Shaping a nanobody against a sigma-70 region 2 domain

The target is an RNA polymerase sigma-70 region 2 domain-containing protein from an unclassified Mesorhizobium, and the sequence may cover just one domain of it. The site combines hydrophobic and acidic helical surfaces with an adjoining loop. Every structure and binding effect here comes from computation, not experiment.

The target sequence is: MPFKDKDLLPGQCGDEHLLGALRIMARQYRGGSAKSAEKLVELTLETAIEEYGRRPADMSLFRWLRAIMQRHLN

The starting nanobody is: QVQLQESGGGLVQPGGSLRLSCAASGSTDSIFVMGWYRQAPGKQRELVAAILLSFFIKYADSVKGRFTISRDNAKNTVYLQMNSLKPEDTAVYYCTAGTYGGPGTYWGQGTQVTVSS

Predicted complex (target, then binder):
Amino acid sequence: MPFKDKDLLPGQCGDEHLLGALRIMARQYRGGSAKSAEKLVELTLETAIEEYGRRPADMSLFRWLRAIMQRHLN
Amino acid sequence: QVQLQESGGGLVQPGGSLRLSCAASGSTDSIFVMGWYRQAPGKQRELVAAILLSFFIKYADSVKGRFTISRDNAKNTVYLQMNSLKPEDTAVYYCTAGTYGGPGTYWGQGTQVTVSS
């Protein structure tokens, strides 16, 4: 079965929607600096790929990624 | 539920190559990350390579330039091309998958890679 035809959840296109949400979140934390926001997204993804084996089962993916991003703000 | 099946491990001489495959089945539409961890005897599991969000790739420093991860989304399969293999690459290699709404991370049963003369 090809994945080209989308049977995705309503209003969601998986990876692209999540990345867009992360970018919006990072811009809110870093104001109008697109470069600083993109770095924050990069750090978040770098940490997520290192730690996904330890994501709590009861934490949604978005909440988990937000917590990671917040760690990089402090 | 996601099930992961690894294949492609084996015995190879130093300098040789192997290609690992991991096929995912079940609720595969929820997978946002797939990758490979390895564990040598007496050592902790370590990340080898993973693909997050279909594009963001990370390699362990020890394998950069020698290993290549790729993903065929149509087949829900991830591959690890391992070139220039060294004895220190000897380990059980585990396929992993993280999901949007599931219990965190799924793990395969592992495939042995042995690099030895």

Numbering is sequential along each chain, rather than by an antibody scheme. Replacements are always in the binder. Each variant is built on and compared with the reference, the best design so far.

What happens with F32R/L53N? Binder F32, in CDR1, rests on target L61 and W64, while L53, in CDR2, meets target D15 and L18. Predicted binding is greatly reduced. No reliable pose emerges, so contacts cannot explain it, though polar side chains plausibly suit these greasy surfaces poorly.

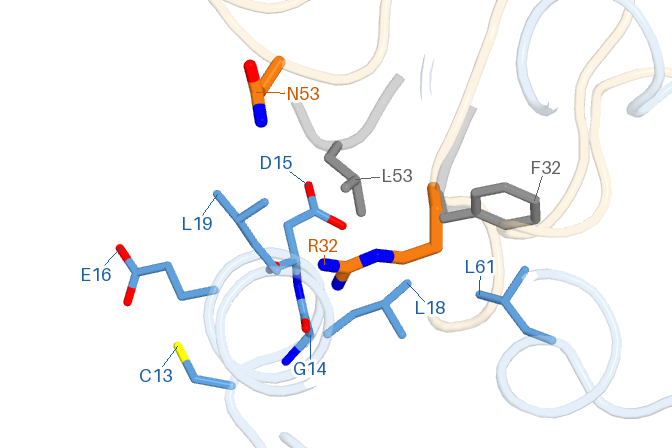
F32R/L53N overlaid on the reference pose near target D15, L18 and L61, with old side chains gray, new ones orange and target residues blue. Only one of the repeated predictions is pictured each time, with dashes for its possible hydrogen bonds; a bond that most other predictions lack is treated as absent in the text.

How about L53H/F56Y, where L53 meets target D15 and L18, and its CDR2 neighbor F56 covers target L45, E46 and I49? This variant is predicted to bind worse. Y56 keeps those partners, but H53 only grazes the target. Looser packing at 53 may be responsible, although the added hydroxyl at 56 could contribute.

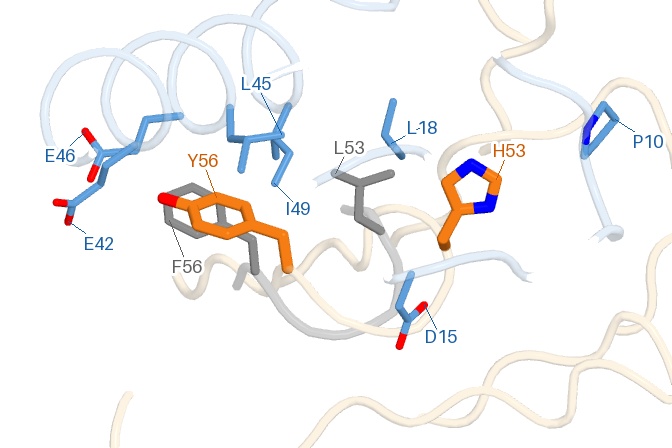
L53H/F56Y beside target D15, L18, L45, E46 and I49.

What does Y100S/T105A do in CDR3? Y100 hydrogen-bonds to target G14 and D15 and touches L18 and L61; T105 hydrogen-bonds to the backbone of target Y52. The pair is predicted to bind far more tightly and becomes the reference. The pose shifts: S100 still touches L61, A105 leans on Y52, and S100 and G102 gain backbone hydrogen bonds to target R55. Smaller side chains may let CDR3 settle against the target loop.

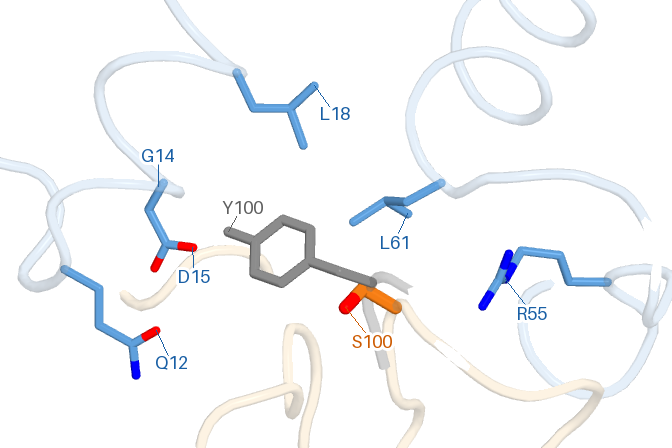
Y100S among target G14, D15, L18, R55 and L61.

Now what of F32W/T99N? F32 currently touches target Y52, L61 and W64, and T99 makes a backbone hydrogen bond to target R55. Predicted binding is sharply reduced. W32 also reaches target A48 and N99 keeps its bond, but binder L52 loses A48 and G102 loses R55. The larger ring may displace its neighbors, though its effect is not isolated.

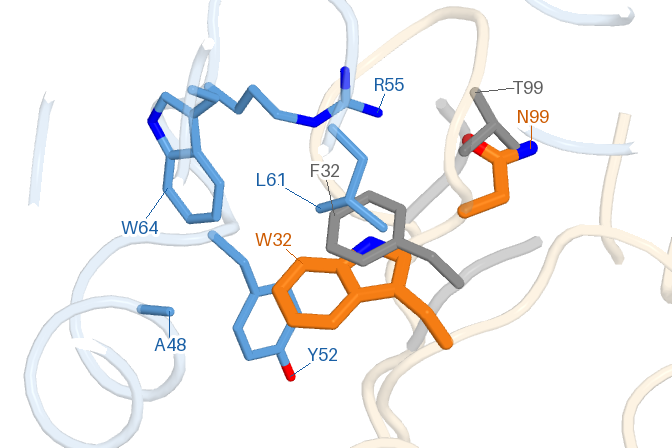
F32W/T99N with target A48, Y52, R55, L61 and W64.

Where does F55V/P103G lead? F55, in CDR2, lies against target L19 and L45, and P103, in CDR3, against target A57. These replacements are expected to help, and both are carried forward. V55 merely brushes L19, and G103 skims target R55, P56 and A57. Less contact does not explain the gain, but glycine may free the loop to fit better.

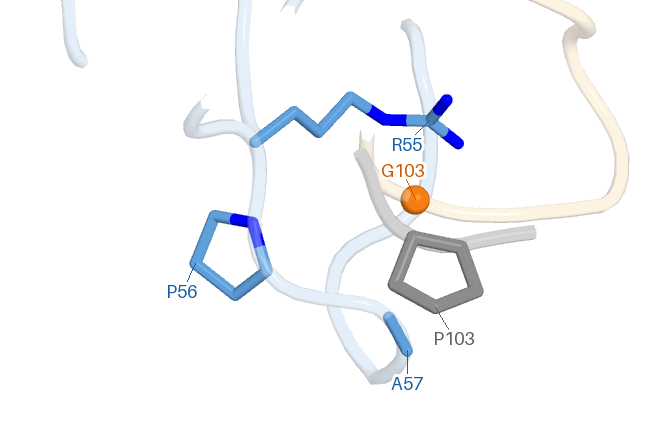
P103G alongside target R55, P56 and A57.

How does T28S/G104L fare? T28, in CDR1, has no lasting target contact, while G104 shares a main-chain hydrogen bond with target R55. The variant is predicted to bind more weakly. S28 stays uninvolved, and L104 loses the bond, only grazing target G53. Glycine probably permits a backbone shape or close approach that leucine cannot.

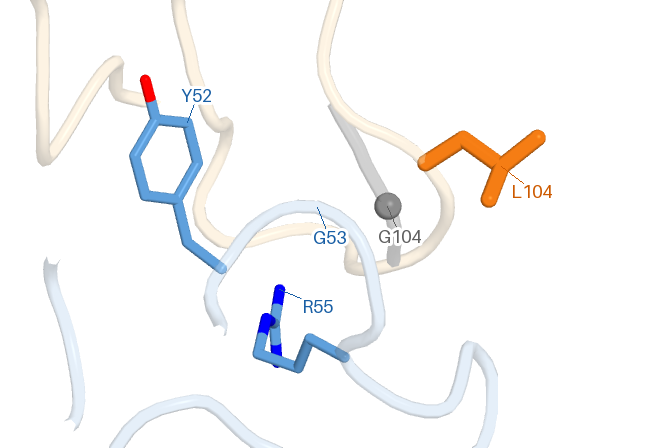
G104L near target Y52, G53 and R55.

And V55I/G102L, given that V55 brushes target L19 and G102 makes a backbone hydrogen bond to target R55? This pair is expected to hurt. I55 sits more fully on L19 and L102 retains the bond, so the contacts offer no clear cause. Losing a flexible glycine is one possibility.

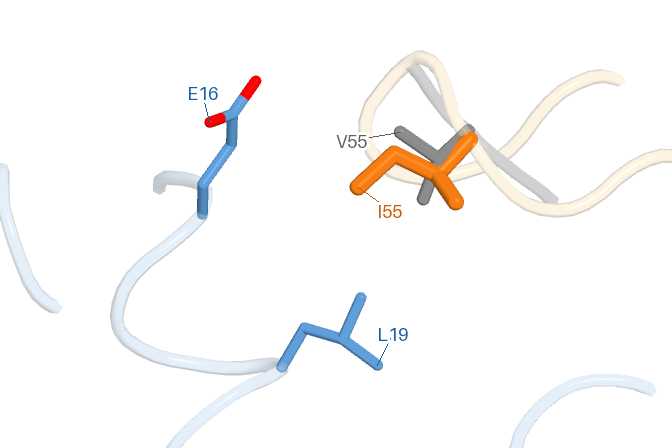
V55I next to target E16 and L19.

What follows from V55S/T99I? V55 again has just its light touch on target L19, and T99 its backbone bond to target R55. Predicted binding is essentially unchanged, so the reference stays. Both contacts persist, suggesting that 55 need not be hydrophobic and that 99 works mainly through its backbone.

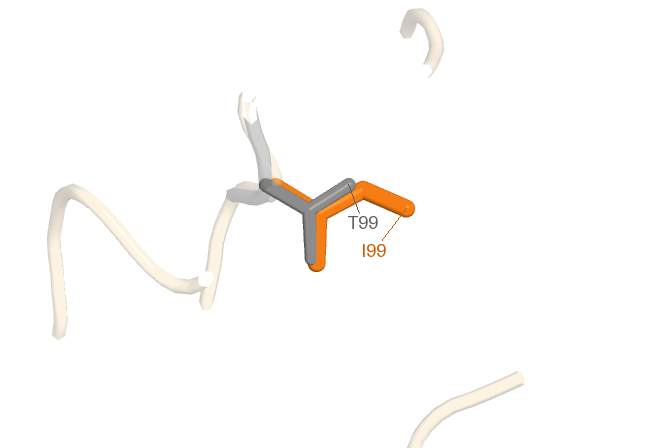
T99I, with no target residue near enough to draw.

What is the effect of S30I/F32I in CDR1, where S30 makes no steady contact and F32 rests on target L61 and W64? It is predicted to impair binding severely. I30 finds no partner, I32 keeps L61 but loses W64, and binder G102 loses its bond to target R55. A branched side chain probably cannot span this patch as a phenyl ring does.

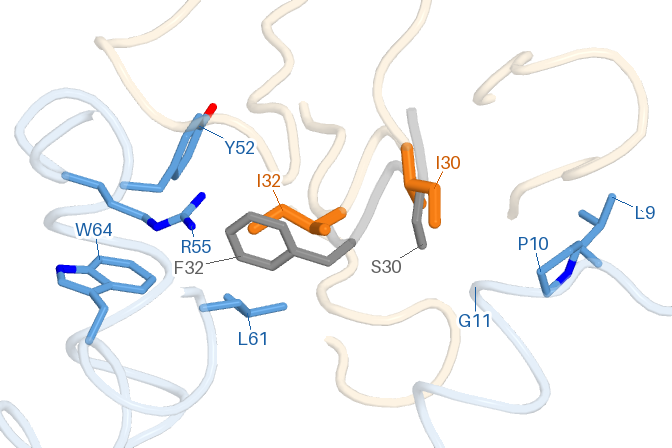
S30I/F32I with target residues including Y52, R55, L61 and W64.

What about L53R/G103S? L53 touches target D15, and G103 skims target R55 to A57. The variant is predicted to bind much worse. R53 forms a salt bridge with D15 and S103 meets A57, while framework L47 loses target I49. The charge pair may not repay the cost of putting arginine beside target leucines, and serine may also constrain CDR3.

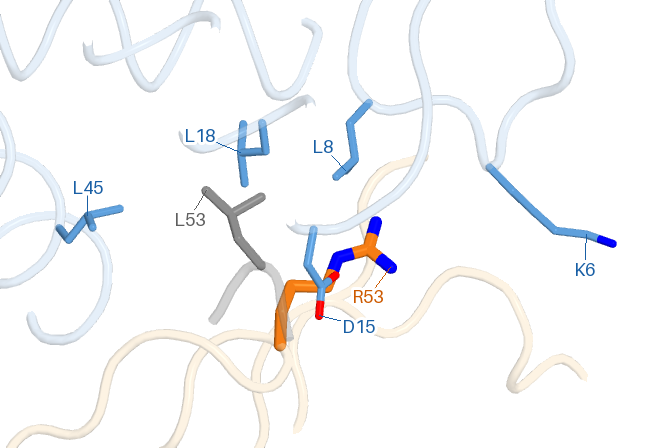
L53R near target D15, L18 and L45.

How does L52I/G101R compare? Binder L52 nestles against target L45, A48 and I49; G101, in CDR3, has no stable partner. Predicted binding is improved, making this the reference. I52 keeps the same neighbors, R101 makes no steady contact, and binder L53 regains target L18. Isoleucine may fit more snugly, or arginine may complement nearby acidic residues at a distance; neither is tested alone.

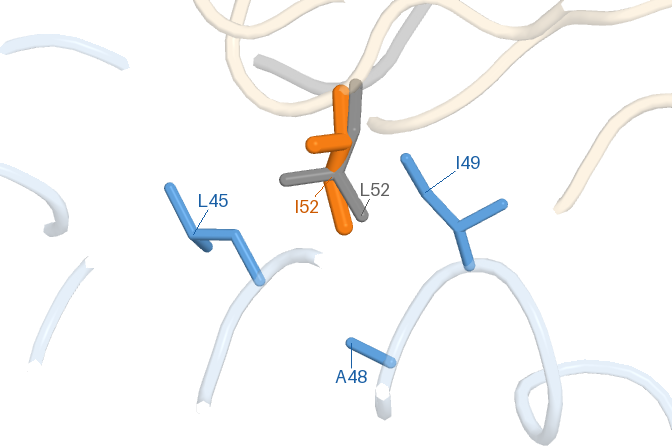
L52I against target L45, A48 and I49.

What comes of S54P/F56L? S54 hydrogen-bonds to target D15, and F56 stretches across target E42, L45, E46 and I49. The variant is predicted to bind far more weakly. P54 touches D15 but cannot donate a hydrogen bond, and L56 loses E42 and I49. Either loss could matter.

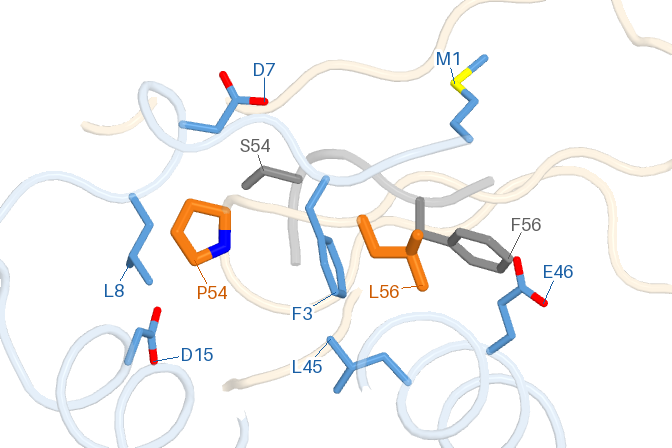
S54P/F56L with target residues including D15, L45 and E46.

And if the pair is I52T/F56M, with I52 on target L45, A48 and I49 and F56 along that same helix? It is expected to hurt considerably. T52 loses A48, and M56, like leucine before it, misses E42 and I49. This helix seems to favor broad hydrophobic coverage.

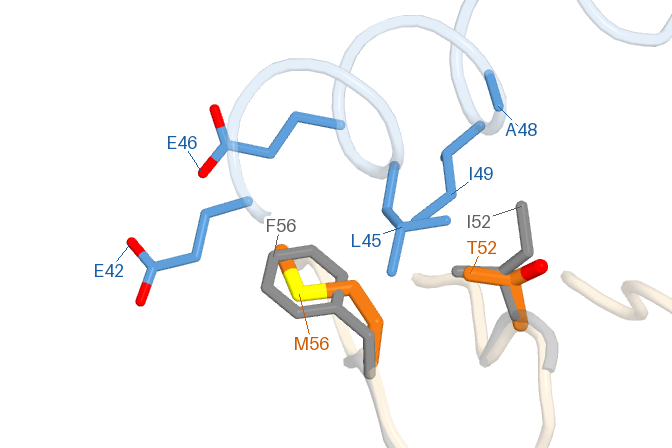
I52T/F56M facing target E42, L45, E46, A48 and I49.

What does I31K/G103K bring? I31, in CDR1, grazes target D15, and G103 lies lightly along the target loop. Predicted binding is reduced. K31 has no steady contact; K103 reaches target A57, but binder G104 loses its bond to R55 and S100 leaves L61. A side chain at 103 may unsettle CDR3.

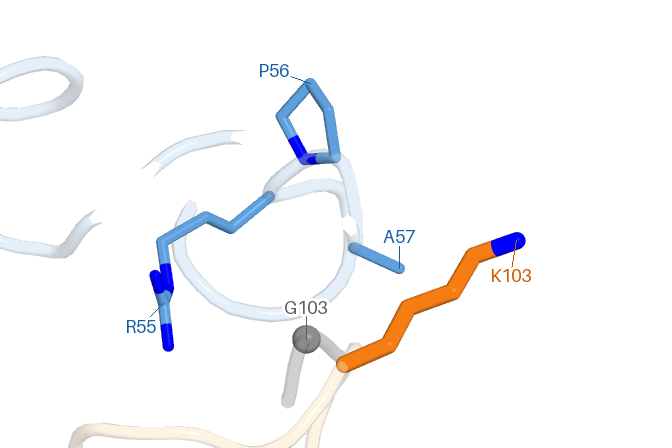
G103K beside target R55, P56 and A57.

What if S100Y/A105T restores two starting residues? S100 makes a backbone bond to target R55 and touches L61, while A105 leans on target Y52. Predicted binding stays about the same, and the reference is retained. Y100 recovers its bonds to target G14 and D15 while keeping R55, and T105 touches Y52, but binder F32 loses W64 and G104 loses R55. These changes may cancel, and the earlier large gain seems to depend on the surrounding sequence.

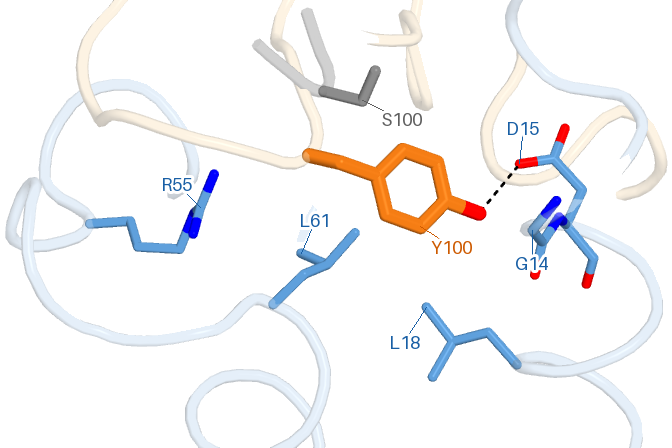
S100Y among target G14, D15, L18, R55 and L61.

How does K58W/T99D turn out? K58, in CDR2, lies on target I49, and T99 holds its backbone bond to target R55. The pair is predicted to impair binding greatly. No dependable pose is found, leaving the cause open. Tryptophan may be too bulky and removes a positive charge near target E50, while aspartate adds a negative one.

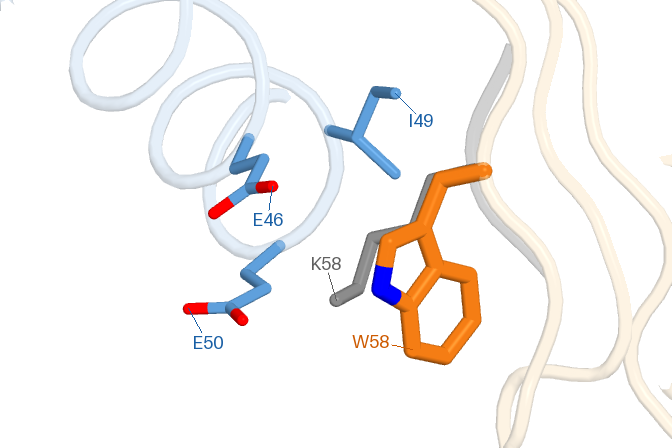
K58W overlaid on the reference pose near target E46, I49 and E50.

The best design overall carries L52I/F55V/Y100S/G101R/P103G/T105A. It has a confidently modelled interface and is predicted to bind far better than the start.

Its sequence is: QVQLQESGGGLVQPGGSLRLSCAASGSTDSIFVMGWYRQAPGKQRELVAAIILSVFIKYADSVKGRFTISRDNAKNTVYLQMNSLKPEDTAVYYCTAGTSRGGGAYWGQGTQVTVSS

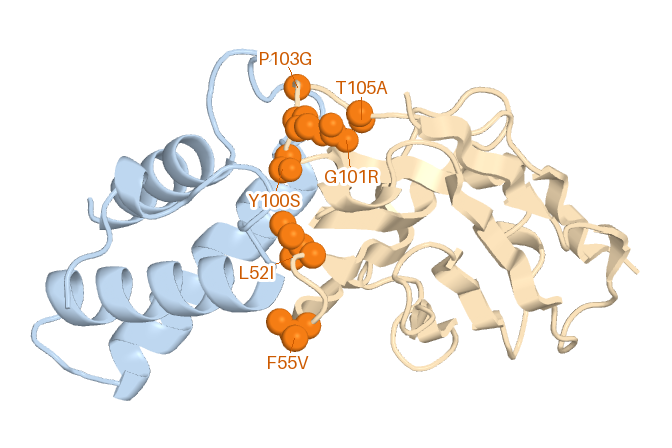
The final complex, with the target pale blue, the binder pale orange and side chains that differ from the start as orange spheres.

What does this target want? Because replacements came in pairs, individual preferences are inferences. The predictions favor phenylalanine at binder 32 over target L61 and W64, and at 56 along the helix from E42 to I49. They favor aliphatic side chains at 52 and 53 against the target's hydrophobic helical faces, serine at 54 to hydrogen-bond with target D15, and keeping lysine at 58.

In CDR3 they favor glycines at 102 to 104 and backbone hydrogen bonds to target R55, with T96 and A105 meeting target Y52. Positions 55, 99, 100 and 105 allow some variety. The predictions argue against polar residues at 52 or 53, resizing F32, losing the ring at 56, and adding side chains to the glycine stretch, even when doing so offers an extra contact or a salt bridge.